# Editing a nanobody against H-NS/StpA-binding protein 2

The target is H-NS/StpA-binding protein 2 from Edwardsiella, possibly a single domain of it: MSTIEFLHKFRKVNNSESLEKLFDHLNYSLHDEKEIINMYRAADHRRAELVSGGQLFDLGCVPKEIWHYVV

The starting binder is a nanobody: QVQLQESGGGLVQAGGSLRLSCAASGSISSILLTGWYRQAPGKEREFVATIFRSGRTIYADSVKGRFTISRDNAKNTVYLQMNSLKPEDTAVYYCAVDLGDGPSDDEDNYYWGQGTQVTVSS

The site is mostly helical. It mixes hydrophobic target residues (Ile36, Ile37, Tyr40, Trp67) with charged ones (Glu33, Lys34, Arg41), and all three of the nanobody's binding loops, CDR1 to CDR3, reach it. Numbering runs sequentially along each chain and follows no antibody scheme.

All structures and outcomes here are computed predictions, untested by experiment. Each candidate is built on the working design, the best so far, and compared with it.

## L33W

The binder's Leu33, in CDR1, only grazes target Ile37. The thing to know about L33W is that it strengthens the predicted interaction, so it enters the working design.

Tryptophan rests against Ile37, plausibly because its larger ring spans a gap. CDR3 contacts also change: binder Gly102 gains backbone hydrogen bonds, while binder Asp98 loses its salt bridge to target Arg41.

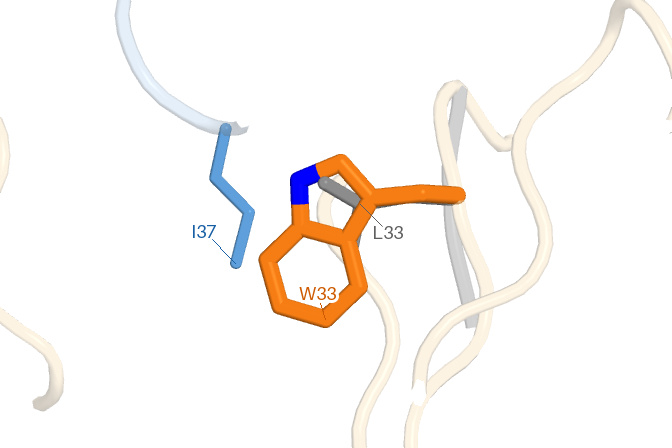
L33W beside target Ile37, with the old side chain gray, the new one orange and the target blue. Dashes in these pictures mark polar contacts in a single prediction; the text counts only contacts that most of the models share.

## G100S

Gly100, in CDR3, brushes target Arg41 and Gly60. Bearing G100S, the binder is predicted to bind far less strongly, and the edit is dropped.

Serine hydrogen-bonds to target Trp67, but CDR2 loses contacts with target Ile36 and Asn27. Replacing flexible glycine may change how this version of the binder sits.

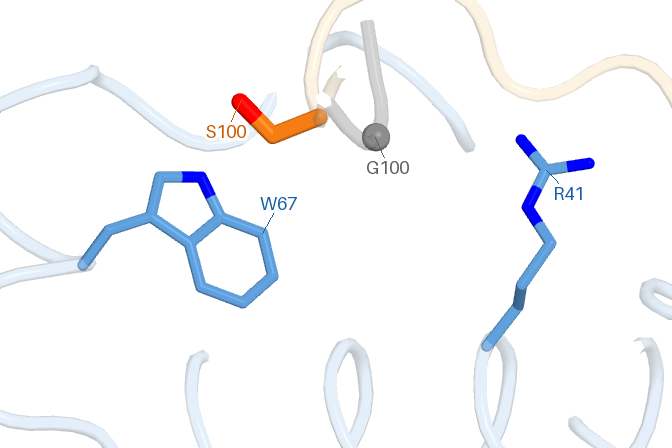
G100S with target Arg41 and Trp67.

## D101T and D105E

In CDR3, Asp101 skims target Arg41 and Gly60, while Asp105 hydrogen-bonds to target Thr3 and Lys34. Modeling suggests that the binder loses much of its affinity with these edits, so neither stays.

Thr101 remains peripheral. Glu105 keeps a bond to Thr3 but loses those to Thr3's backbone and Lys34. Glutamate may be too long, though either edit could be responsible.

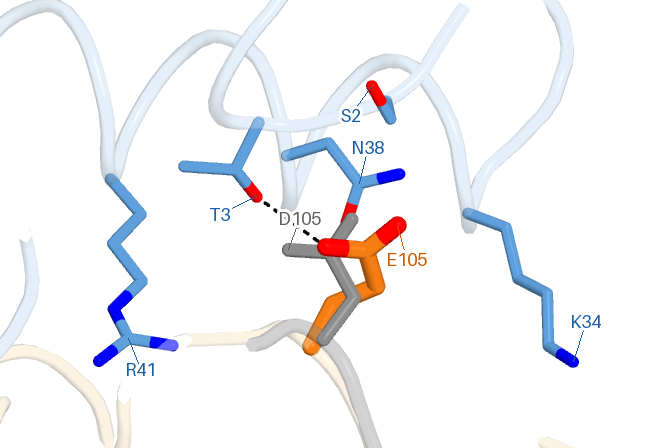
D105E with target Ser2, Thr3, Lys34, Asn38 and Arg41.

## R53I

Arg53, in CDR2, hydrogen-bonds to the backbone of target Trp67 and Val70. R53I renders the binder more potent in the model and joins the working design.

The binder shifts, and isoleucine settles against target Asp44 and Trp67. Binder Ser54 now bonds to Asp44, and binder Arg56 forms a salt bridge with target Glu20. A compact hydrophobic group probably suits the tryptophan ring and permits this new seating.

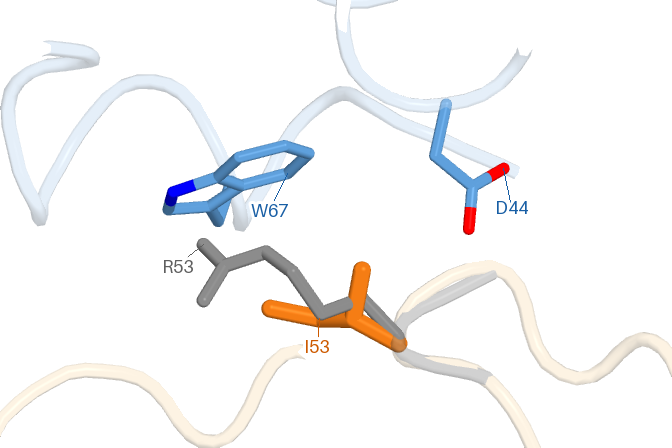
R53I with target Asp44 and Trp67, the old binder overlaid on the new pose.

## S30D and S54N

Ser30, in CDR1, leans on target Trp67, and Ser54, in CDR2, bonds to target Asp44 through both backbone and side chain. Following S30D and S54N, the target is expected to be bound far worse than by the working design, which stands.

Asp30 reaches target Lys64. Asn54 touches target Val71 but loses the backbone bond, and binder Ile53 leaves Asp44. Crowding there is plausible, but the two edits cannot be separated.

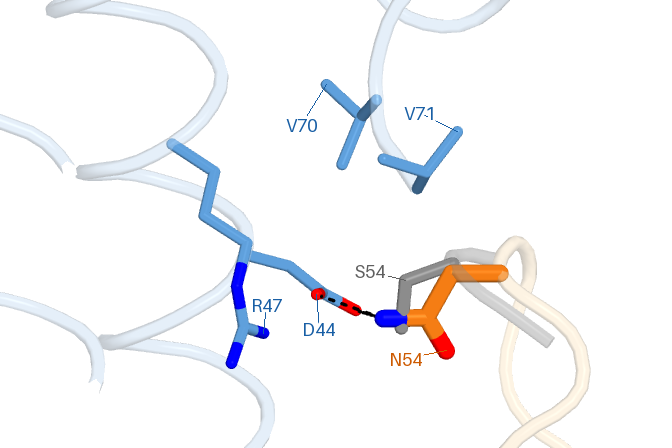
S54N with target Asp44, Arg47, Val70 and Val71.

## I58V

Ile58, in CDR2, lies against target Ile36, Ile37 and Tyr40. Per the model, I58V probably leaves affinity about the same, and isoleucine stays.

Valine, one carbon smaller, gives up Ile37 but retains Ile36 and Tyr40, which apparently covers enough of this hydrophobic patch.

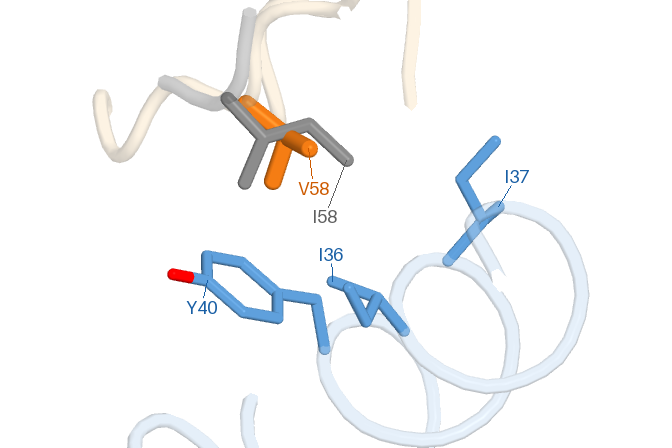
I58V with target Ile36, Ile37 and Tyr40.

## S30N and S54D

This candidate again replaces the binder serines facing target Trp67 and Asp44. Together, S30N and S54D weaken the predicted interaction and are set aside.

Asn30 reaches target Lys64, and Asp54 trades Asp44 for target Tyr40. The binder moves, pulling its Ile53 off both Asp44 and Trp67. Repulsion between the two aspartates could explain this, although S30N may contribute.

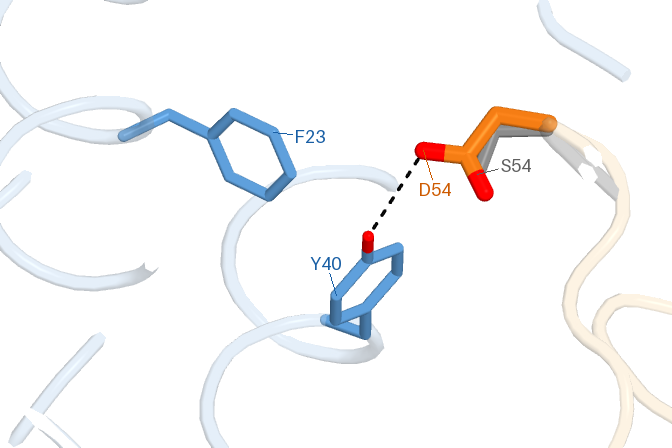
S54D with target Phe23 and Tyr40, the old binder overlaid on the new pose.

## L32K and E107D

Leu32, in CDR1, contacts target Arg41 and Trp67, while Glu107, in CDR3, forms a salt bridge with target Lys34. Bearing L32K and E107D, the binder is predicted to bind much less strongly, so both are discarded.

Lys32 keeps Trp67 but loses Arg41, perhaps repelled by its positive charge. The shorter Asp107 bonds to target Asn38 instead of bridging to Lys34. Either loss could matter.

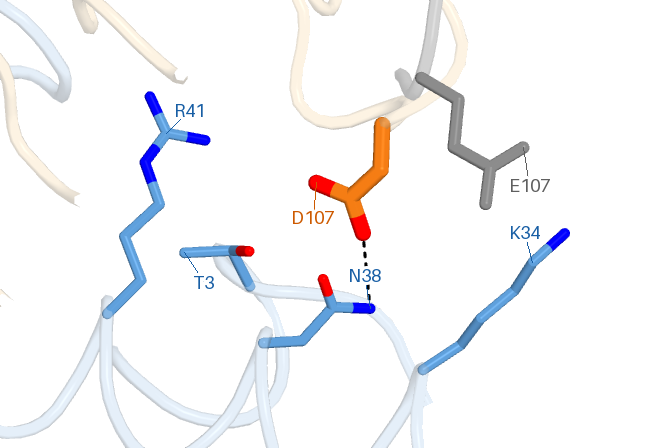
E107D with target Thr3, Lys34, Asn38 and Arg41.

## W33L and G100S

Binder Trp33 rests on target Ile37, and binder Gly100 lightly touches target Arg41 and Gly60. Modeling suggests that, with W33L and G100S, the binder gains affinity. Both are carried forward, restoring the original leucine.

Neither new residue makes much contact, but CDR3 engages further: its Pro103 meets target Gly60, its Ser104 backbone bonds to Arg41, and its Asp105 touches target Asn38. G100S alone was unfavorable alongside binder Trp33 and Arg53, so its effect seems to depend on the surrounding residues. The contacts do not settle why.

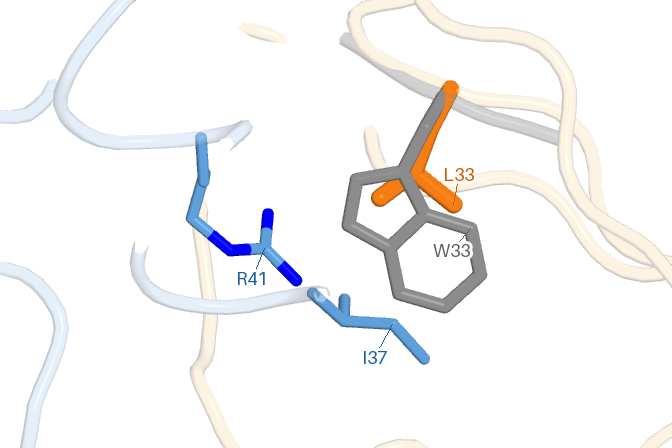
W33L with target Ile37 and Arg41.

## S104D and E107K

In CDR3, the Ser104 backbone bonds to target Arg41, and Glu107 pairs with target Lys34. S104D and E107K render the binder less potent in the model and are not kept.

Asp104 scarcely reaches Arg41, and Lys107 finds no steady partner. A positive charge likely sits poorly near Lys34, though this pair does not isolate that effect.

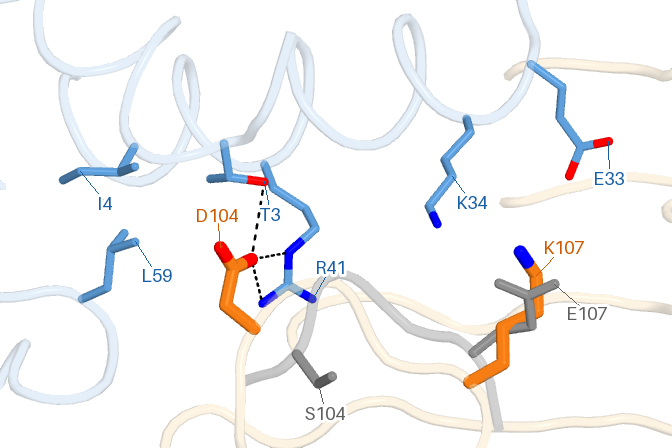
S104D and E107K with target residues including Lys34 and Arg41.

## I53G

Binder Ile53 sits against target Asp44 and Trp67. Following I53G, the target is expected to be bound far worse, so isoleucine remains.

Glycine offers a backbone hydrogen bond to Asp44 but has no side chain to cover Trp67. Lost hydrophobic contact, perhaps with a looser loop, is the likely cost.

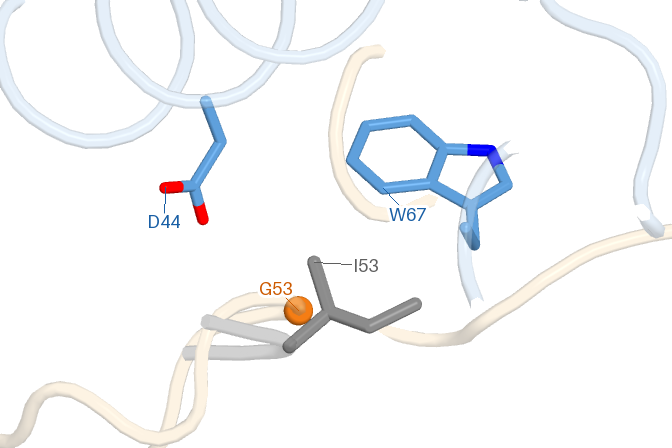
I53G with target Asp44 and Trp67.

## S30F

Binder Ser30 touches target Trp67. Per the model, S30F probably lowers affinity sharply, and it is dropped.

The ring spreads across target Lys64, Trp67 and His68, yet binder Ile28 loses its backbone bond to Lys64, and binder Asp105 loses a bond to target Thr3. Accommodating the bulk may disturb more than the added contact repays.

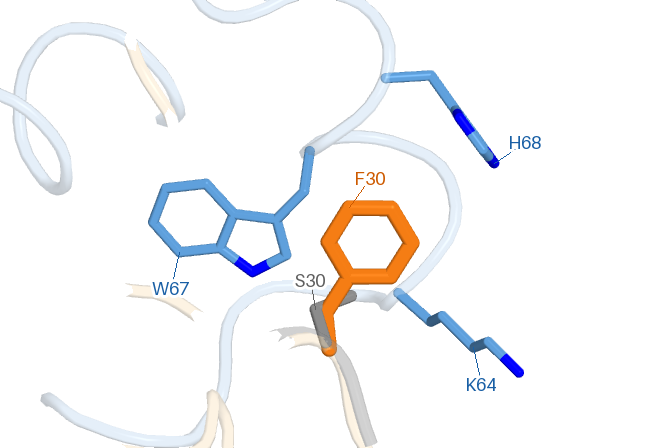
S30F with target Lys64, Trp67 and His68.

## R56P and D98T

Arg56, in CDR2, pairs with target Glu20, lies along target Phe23, Tyr40 and Arg47, and bonds to target Val71's backbone. Asp98, in CDR3, pairs with target Arg41. The thing to know about R56P with D98T is that they greatly weaken the predicted interaction. Neither stays.

Pro56 retains only Tyr40, and Thr98 hardly meets Arg41. Losing both salt bridges and arginine's long reach probably explains the drop, with each edit's share unknown.

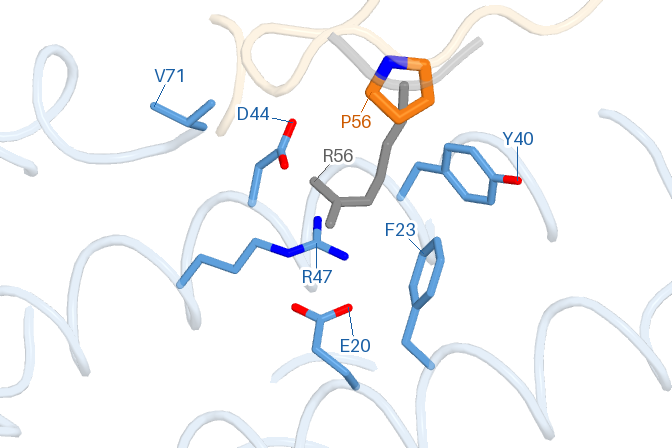
R56P with target residues including Glu20, Phe23, Tyr40, Arg47 and Val71.

## L32F and P103I

Binder Leu32 contacts target Trp67, while Pro103, in CDR3, nestles against the target loop at Leu59 and Gly60. Bearing L32F and P103I, the binder is predicted to bind less strongly, and the working design stands.

Phe32 adds contacts with target Arg41 and Asp44, but Ile103 mostly lets go of the loop. Proline's rigidity may help shape CDR3, or phenylalanine may crowd CDR1.

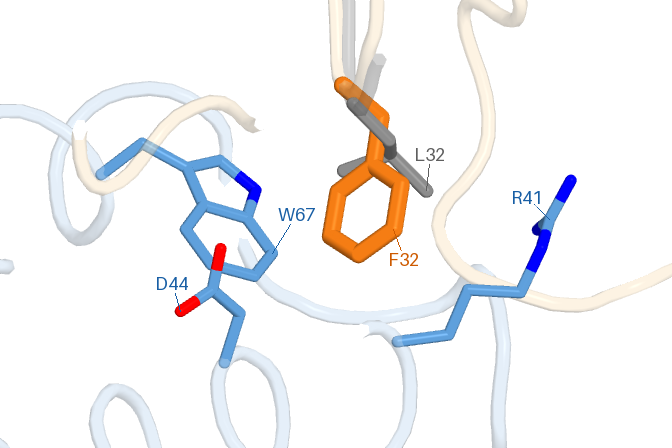
L32F with target Arg41, Asp44 and Trp67.

## I53V

This candidate returns to binder Ile53, beside target Asp44 and Trp67. Modeling suggests that, upon I53V, the binder roughly retains its affinity. The working design keeps isoleucine.

Valine preserves both contacts, suggesting that a smaller branched hydrophobic side chain can do the same job.

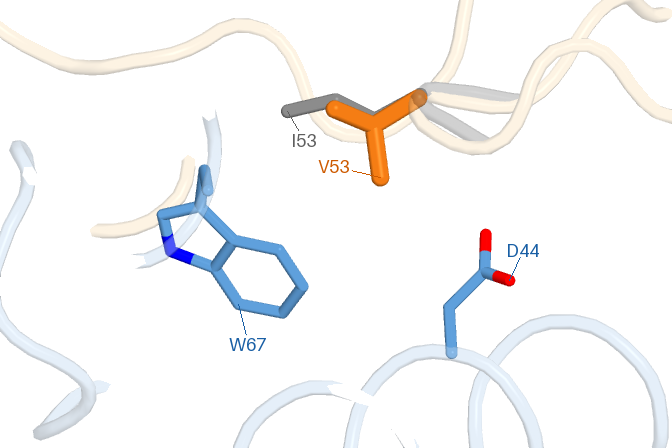
I53V with target Asp44 and Trp67.

## S54L

Binder Ser54 hydrogen-bonds to target Asp44. S54L renders the binder far less potent in the model and is discarded.

Leucine touches target Asp44, Trp67 and Val70, but the hydrogen bond disappears, as does binder Arg56's bond to target Val71. Covering a charged carboxylate without offering it a polar partner is probably costly.

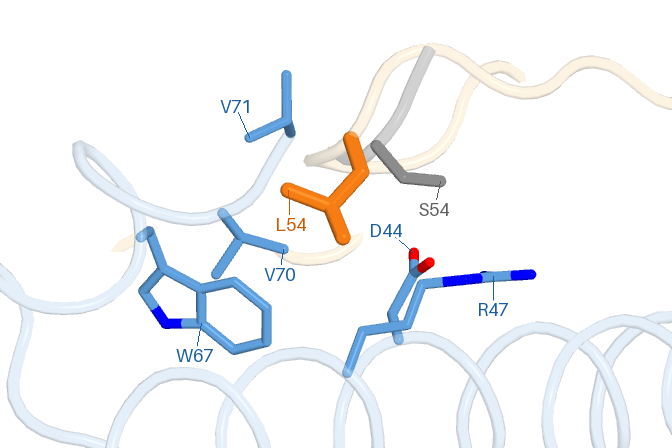
S54L with target Asp44, Arg47, Trp67, Val70 and Val71.

## What this target wants from a binder

The best design overall is: QVQLQESGGGLVQAGGSLRLSCAASGSISSILLTGWYRQAPGKEREFVATIFISGRTIYADSVKGRFTISRDNAKNTVYLQMNSLKPEDTAVYYCAVDLSDGPSDDEDNYYWGQGTQVTVSS

It differs from the start by R53I and G100S. It is predicted to bind far better, with a confidently modeled interface.

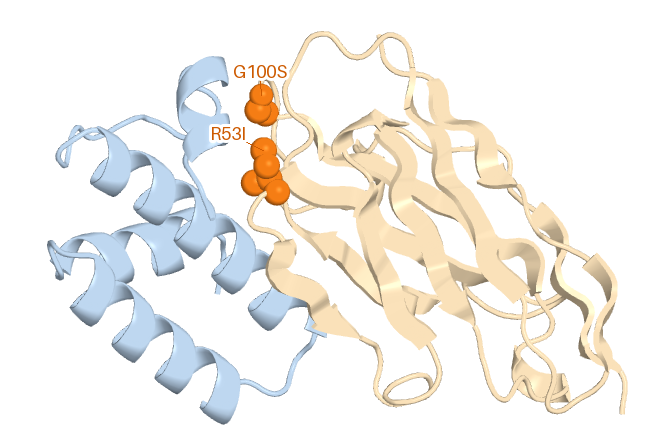
The final complex, with the target pale blue, the binder pale orange and side chains that differ from the start as orange spheres.

In CDR2, the predictions favor a branched hydrophobic residue at position 53, isoleucine or valine, against target Trp67, over either arginine or glycine. They also favor a small hydrogen-bonding serine at 54 facing target Asp44, arginine at 56 reaching target Glu20, and isoleucine or valine at 58. That last residue shares the hydrophobic patch around target Ile37 and Tyr40 with binder Phe47 and Phe52, neither of which is varied here.

In CDR3, the favored design keeps Asp98 and Asp105 near target Arg41, Glu107 near target Lys34, and Pro103 against the target loop, although the evidence for each comes from paired edits. In CDR1, it keeps small Ser30 and hydrophobic Leu32 beside target Trp67. Binder positions 33 and 100 are best judged together and in context.

The predictions argue against bulk at binder positions 30 and 54 and, less directly, against breaking salt bridges or placing an acid beside target Asp44. Extra surface contact tends not to pay here when it displaces existing hydrogen bonds.